How does a protein grip a site where greasy leucine and isoleucine side chains sit beside a run of positively charged arginine and lysines? It must bury the former, accommodate the latter and satisfy the polar backbone of the strands that carry them. This is the problem posed by a DUF1659 domain-containing protein from Tepidibacter, and our binder is a nanobody. Every structure and binding outcome here is a computed prediction, with no laboratory measurement behind it.

The target: MAVVKIPKESLIKLTFSLGLDEHGKEILRKKSLSHVKNDATDDNIYYVAKGISGLQQHTLMDVVRQDNSSLSE

The starting nanobody: QVQLQESGGGLVQAGGSLRLSCAVSGSIDSSYFLGWYRQAPGKQREFVASISSKGSAYYRDSVKGRFTISRDNAKNTVYLQMNSLKPEDTAVYYCNAARYRDGYFDGDDEYWGQGTQVTVSS

A model of the two together, with the target as the first chain:
């Protein structure tokens, strides 16, 4: 029986800058969005991330999409 | 489970001083930093200062030398001594406890207080 790939919910990882410390180094804060549907487009995910950035009022540095799948027969 | 309660905010003239306190109820382990953030109307919430469980302190550049963060582990309390206050220091100050991982604060493992208003008049 052939192996079937079953997509799972995606995880989105956001990186924000909180500004610079006294040494000029970026102060980073990371946050995750869970329970994202696997069929969400990259555009929609990015615009949701931008919306979250505006609500939290932190500079958005990076958006990473992590897709997950299970494998079964 | 973990709660943070700020106190010590108020109105002060430029050049004056205030001391903020934040009492931590509940348990956090040694990987958590206690710290202060601030947010003025219409601006991004910004980092002010943070202190590790071992007493290593970190400051945003604009407050270094004017503000001092400290913690009393026996009282489970963090303090922010603010000296030489300027009108641009006016903001709501938030207490924060966040797990620090190598190179970043973990926004999925943090706690916030309700905030205390600091107003510095010119």
């Amino acid at each position: 029986m052939a192996v079937v790939k079953i997509p799972k919910e995606s995880l989105i990882k956001l990186t924000f800058s909180l500004g610079l410390d006294e040494h000029g180094k970026e102060i980073l804060r990371k946050k995750s969005l869970s329970h994202v549907k696997n069929d969400a487009t990259d555009d929609n995910i990015y615009y949701v991330a931008k919306g979250i950035s505006g609500l939290q009022q932190h500079t958005l540095m990076d958006v990473v999409r992590q897709d997950n799948s299970s494998l079964s027969e | 489970q973990v709660q943070l309660q700020e106190s010590g905010g108020g109105l002060v003239q430029a050049g004056g001083s205030l001391r903020l306190s934040c009492a931590v109820s509940g348990s956090i382990d040694s990987s958590y930093f206690l710290g202060w953030y601030r947010q003025a109307p219409g601006k991004q919430r910004e980092f002010v200062a943070s202190i590790s469980s071992k007493g290593s302190a970190y400051y945003r550049d604009s407050v270094k030398g004017r503000f001092t963060i400290s913690r009393d582990n026996a009282k489970n309390t963090v303090y922010l001594q603010m000296n030489s206050l300027k009108p641009e220091d006016t903001a709501v100050y938030y207490c924060n406890a966040a797990r620090y991982r190598d190179g970043y604060f973990d926004g999925d493992d943090e706690y916030w207080g309700q905030g205390t208003q600091v107003t510095v008049s010119s």

Residues are numbered sequentially along each chain, not by an antibody scheme. Each mutant is made from, and compared with, the working design, meaning the best nanobody so far.

## Gly107→Gln

Gly107, in the binder's CDR3 loop, hydrogen-bonds through its backbone to target Lys30 and Lys31. What happens if it becomes glutamine? The mutant is a far poorer predicted binder and has no reliable pose. A polar amide may be ill suited to this spot.

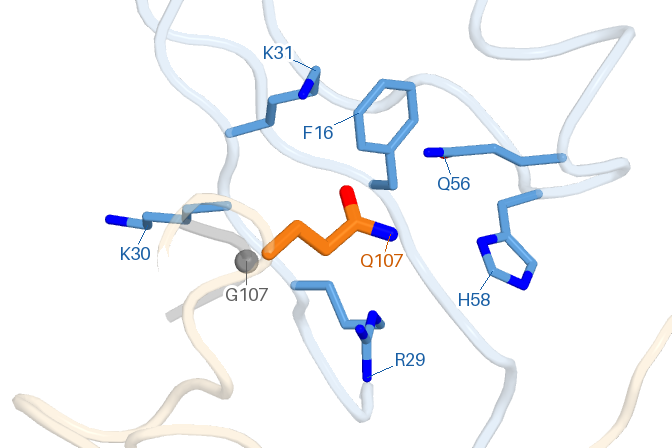
Gly107→Gln near target Phe16, Arg29, Lys30 and Lys31, with the old residue gray, the new orange and the target's residues blue. Each close-up shows one of several predicted models, with close polar atoms joined by dashes; the text counts only contacts that most of the models share.

## Tyr104→Asp

Tyr104 in CDR3 rests against target Leu28 and Lys30. How does aspartate fare beside that lysine? It is predicted to destabilize the complex severely, and no trustworthy pose emerges. Perhaps a charge beside leucine costs more than attraction to lysine repays.

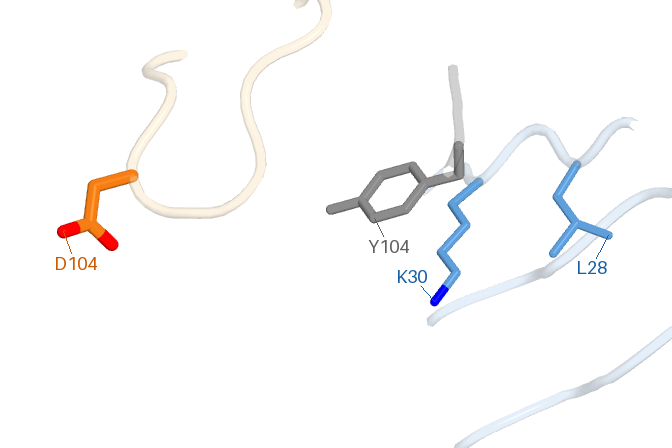
Tyr104→Asp, overlaid on the earlier pose, with target Leu28 and Lys30.

## Gly103→Leu

Binder Gly103 only grazes target Leu28. What does a leucine of its own bring? The result is a much poorer predicted binder that cannot be placed with confidence. The loop may need glycine's backbone freedom here.

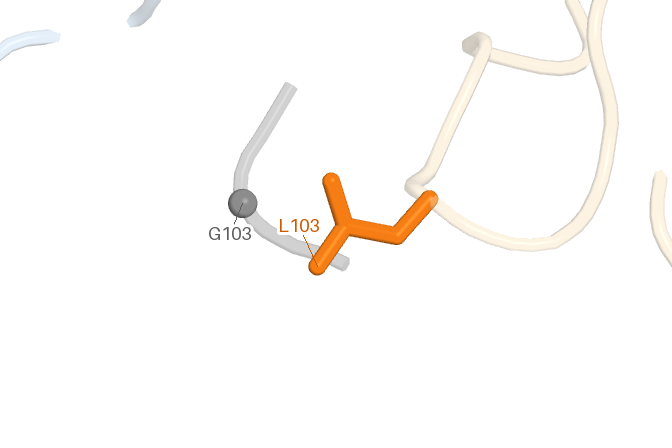
Gly103→Leu on the earlier pose, with no target residue near enough to draw.

## Gly107→Lys

Return to binder Gly107 and its backbone bonds to target Lys30 and Lys31. What about lysine? Strong destabilization is predicted, with no dependable pose. Repulsion from target Arg29 and Lys31 is a plausible cause.

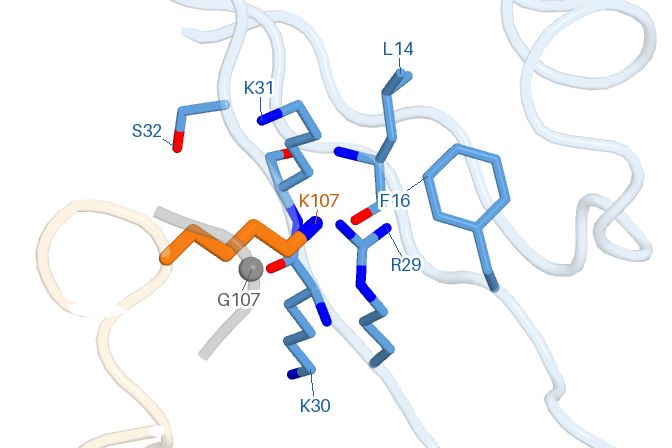
Gly107→Lys on the earlier pose, near target Phe16, Arg29, Lys30 and Lys31.

## Asp106→Gly

Binder Asp106 makes only glancing contact with target Lys30. What follows if glycine takes its place? We get a far poorer predicted binder of uncertain placement. So faint a contact hardly explains this, though lost negative charge or a floppier loop might.

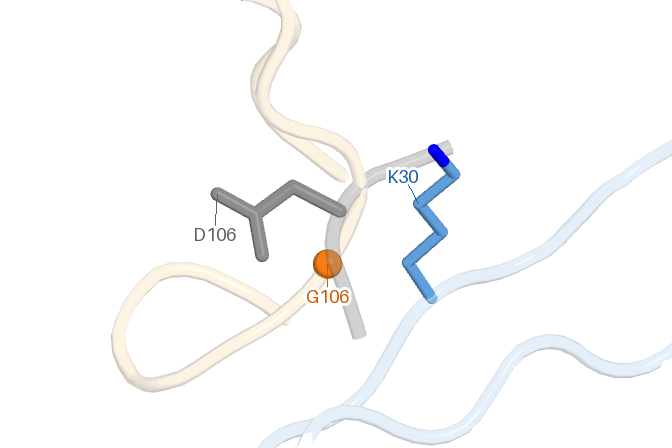
Asp106→Gly on the earlier pose, beside target Lys30.

## Tyr58→Asp

In CDR2, Tyr58 brushes target Glu22. How does aspartate compare? It makes a poorer predicted binder, though the drop is smaller than those so far. The pose is unsettled, possibly because two carboxylates now repel each other.

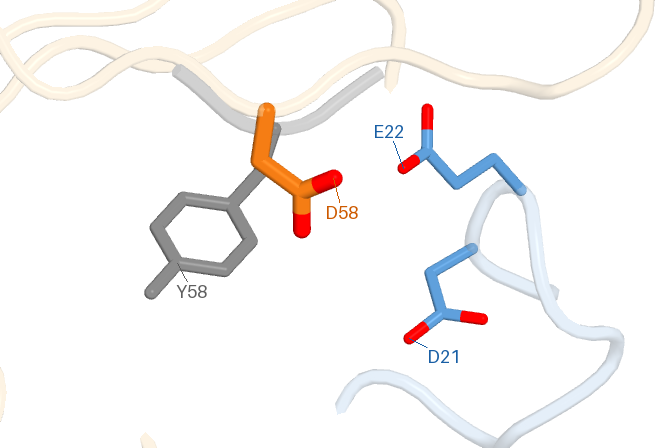
Tyr58→Asp with target Asp21 and Glu22.

## Gly103→Tyr and Tyr104→Ile

Binder Gly103 skims target Leu28, while Tyr104 lies against target Leu28 and Lys30. What if they become tyrosine and isoleucine? Together they are predicted to destabilize the complex greatly, leaving no credible pose. Losing the glycine may again matter, but the two effects cannot be separated.

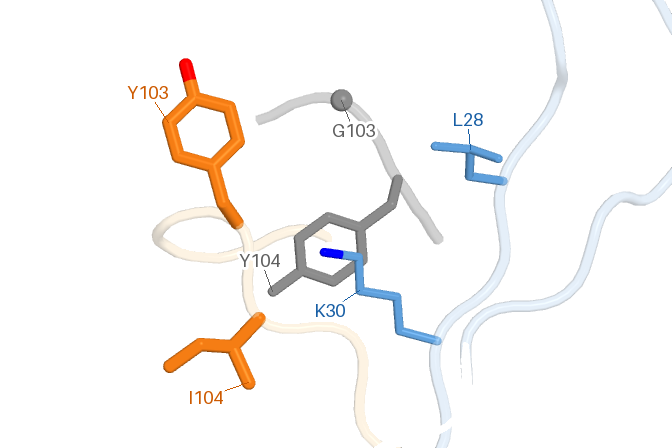
Gly103→Tyr and Tyr104→Ile on the earlier pose, with target Leu28 and Lys30.

## Asp108→Phe

Binder Asp108 touches target Lys31 and Ser32, hydrogen-bonding to the serine's side chain and backbone. What does phenylalanine do here? It yields a much poorer predicted binder with no clear pose. Its ring offers neither negative charge nor comparable hydrogen bonds, which may be why.

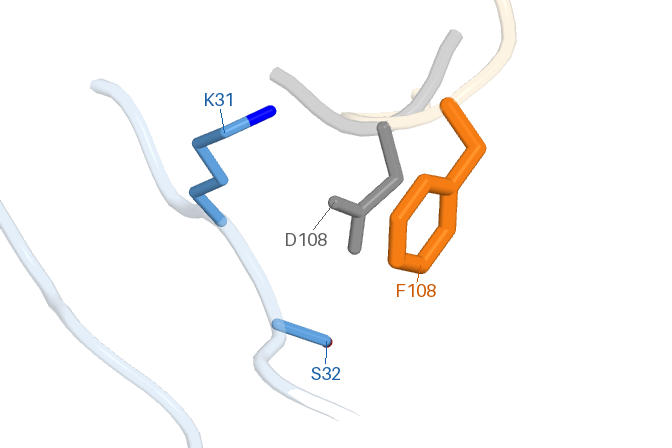
Asp108→Phe on the earlier pose, with target Lys31 and Ser32.

## Glu110→Lys

Binder Glu110 forms a salt bridge with target Arg29. How does the complex respond to lysine? It is predicted to be sharply destabilized, and the nanobody finds no definite position. An attraction has probably become a repulsion.

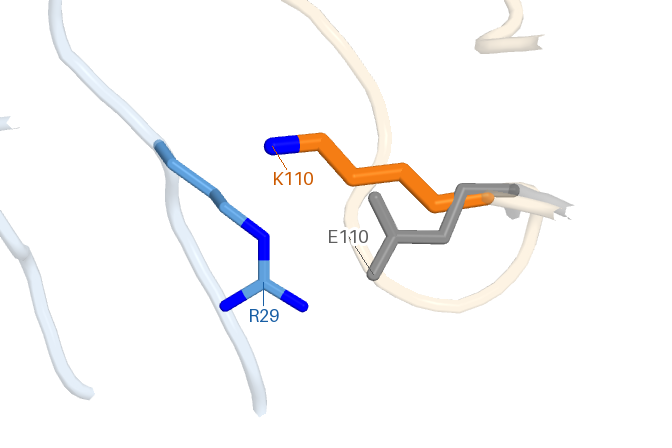
Glu110→Lys on the earlier pose, beside target Arg29.

## Gly107→Asn

Asparagine can adopt some of glycine's unusual backbone shapes. How does it serve at binder position 107, whose backbone bonds to target Lys30 and Lys31? This is a far poorer predicted binder, lacking a reliable pose. As with glutamine, polarity may be the trouble.

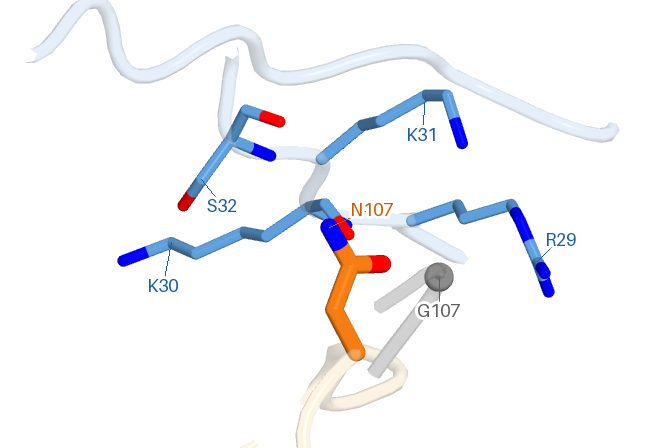
Gly107→Asn with target Arg29, Lys30, Lys31 and Ser32.

## Gly107→Pro

And if proline replaces that same glycine, bonded to target Lys30 and Lys31? The prediction is heavy destabilization, without a convincing pose. Proline has no backbone NH to donate, so it likely disrupts pairing with the target strand.

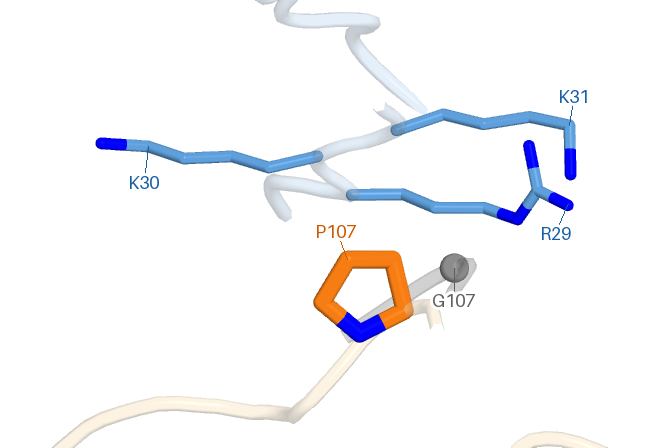
Gly107→Pro on the earlier pose, with target Arg29, Lys30 and Lys31.

## Phe105→Leu

Binder Phe105 leans on target Ile27 and pairs its backbone with target Leu28 and Lys30. What comes of leucine? Predicted binding is about the same, so the starting nanobody remains the working design. Leucine keeps both backbone pairings and meets target Arg29 instead of Ile27, suggesting that the backbone matters more than the ring.

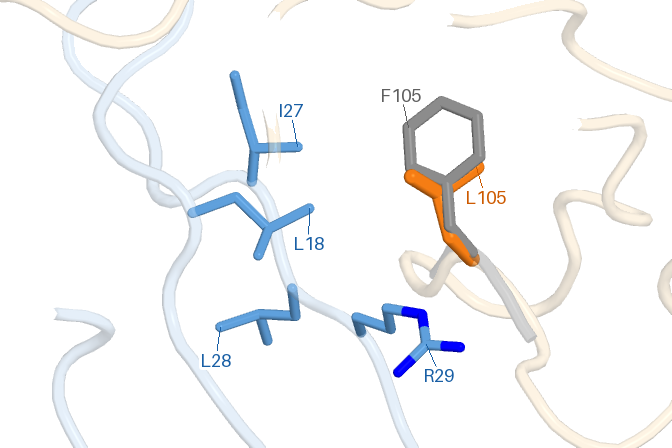
Phe105→Leu with target Leu18, Ile27, Leu28 and Arg29.

## Tyr104→Val and Asp108→His

Binder Tyr104 contacts target Leu28 and Lys30, and Asp108 engages target Lys31 and Ser32. How do valine and histidine do in their places? The mutant is a much poorer predicted binder whose pose is in doubt. Removing the acid may contribute, but neither replacement is tested alone.

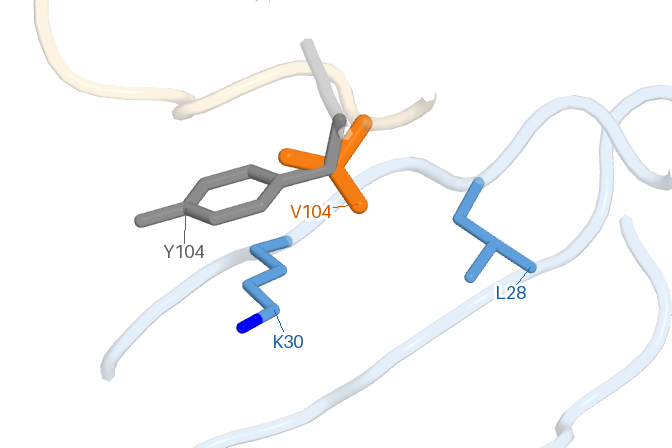
Tyr104→Val with target Leu28 and Lys30.

## Arg101→Tyr and Asp102→Gly

Neither Arg101 nor Asp102 in CDR3 keeps a steady hold on the target. What if they become tyrosine and glycine? The pair is predicted to destabilize the complex badly, and no firm pose appears. Contacts do not explain this; the original residues may help shape the loop.

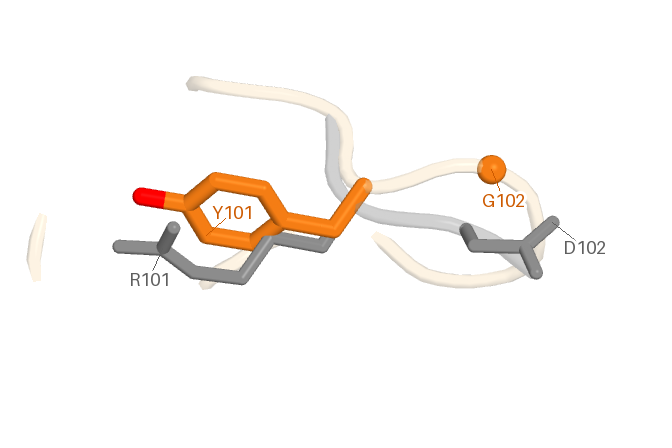
Arg101→Tyr and Asp102→Gly, with no target residue near enough to draw.

## Tyr59→Arg

Tyr59 in CDR2 hydrogen-bonds through its backbone to target Glu22. What does arginine change? The mutant is a better predicted binder and becomes the working design. In this model Arg59 merely grazes target Leu20, which leaves the gain unexplained, though a positive charge may suit the nearby target Asp21 and Glu22.

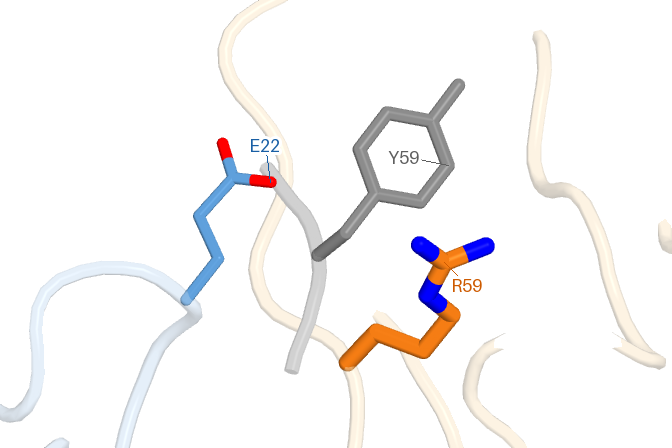
Tyr59→Arg beside target Glu22.

## Gly107→Trp

Binder Gly107 still offers only backbone bonds to target Lys30 and Lys31. What happens with tryptophan? It is predicted to stabilize the complex and joins Arg59 in the working design.

Trp107 keeps the backbone pairing with target Lys30 and nestles against target Phe16, Arg29, Lys31, Ile52, Gln56 and His58. Elsewhere, binder Arg45 gains a backbone bond with target Gln57, while binder Asp108 loses its packing and side-chain hydrogen bond with target Ser32. The broad ring probably fills a partly hydrophobic hollow that glycine leaves empty and that glutamine, asparagine and lysine suit poorly.

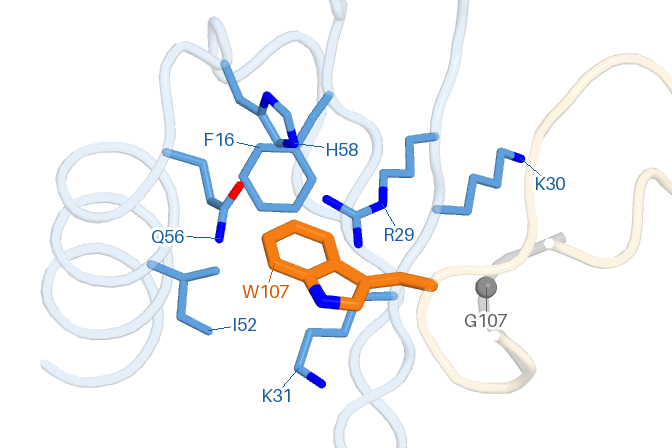
Gly107→Trp among target Phe16, Arg29, Lys30, Lys31, Ile52, Gln56 and His58.

## Arg59→Lys and Tyr104→Ala

As the working design is now modelled, Arg59 lies against target Glu22, with a backbone bond and a salt bridge to it, while binder Tyr104 covers target Leu28 and Lys30. What if they become lysine and alanine? A better predicted binder results, and both replacements are carried forward.

Lys59 keeps the backbone bond and salt bridge, and Ala104 touches target Leu28, Arg29 and Lys30. A small nonpolar residue may let the loop settle closer to the strand, but neither replacement can be credited alone.

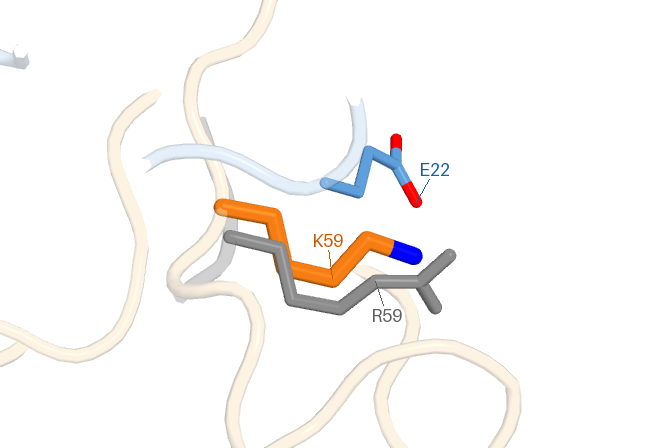
Arg59→Lys beside target Glu22.

## Asp108→Tyr

Binder Asp108 now makes a salt bridge with target Lys31 and a hydrogen bond to the backbone of target Ser32. How does tyrosine perform? It gives a far poorer predicted binder and is not kept. Tyr108 touches both residues and retains the hydrogen bond, but the salt bridge is gone. Binder Gln44, Tyr58 and Trp107 also lose contacts with target Gly54, Ile27 and Ile52, respectively, suggesting that the acid helps seat the whole nanobody.

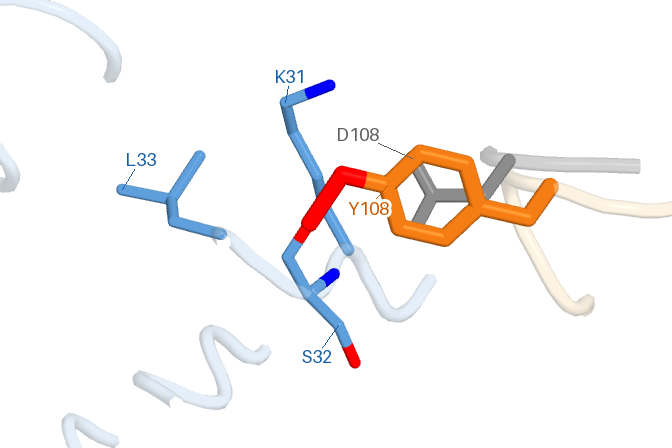
Asp108→Tyr with target Lys31, Ser32 and Leu33.

## What this target wants

The best design carries Tyr59→Lys, Tyr104→Ala and Gly107→Trp. It is a far better predicted binder than the start, with a confidently modelled interface.

Its sequence: QVQLQESGGGLVQAGGSLRLSCAVSGSIDSSYFLGWYRQAPGKQREFVASISSKGSAYKRDSVKGRFTISRDNAKNTVYLQMNSLKPEDTAVYYCNAARYRDGAFDWDDEYWGQGTQVTVSS

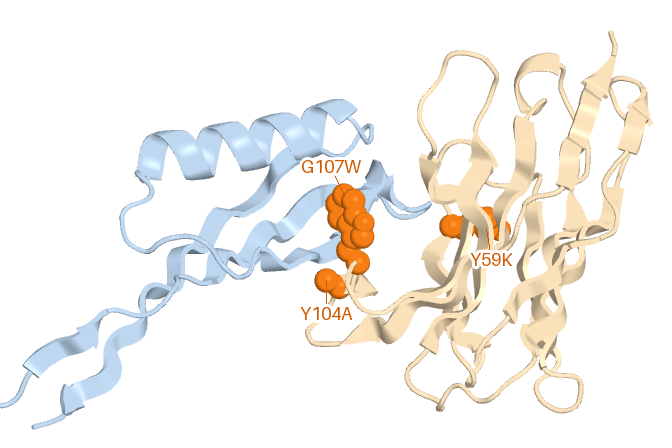
The final complex, with the target pale blue, the binder pale orange and side chains that differ from the start as orange spheres.

The predictions favor a CDR3 that pairs its backbone with target Leu28 and Lys30 through positions 105 and 107. Phenylalanine or leucine serves at 105, tryptophan is preferred at 107, and alanine suffices at 104. Around this core, binder Asp102, Asp108 and Glu110 meet the charges of target Lys30, Lys31 and Arg29, respectively. A basic residue at binder position 59 complements target Glu22, while framework Phe47 covers target Leu18 and Ile27, and framework Gln44 bonds to the target backbone around Gly54.

The predictions disfavor removing the acids at binder positions 106, 108 and 110, putting aspartate at 58 or 104, adding bulk at Gly103, and replacing Arg101 and Asp102 together. At 107 they reject proline and the flexible polar side chains tried, yet reward a large aromatic ring, so several failures at one position need not rule out a different chemistry there.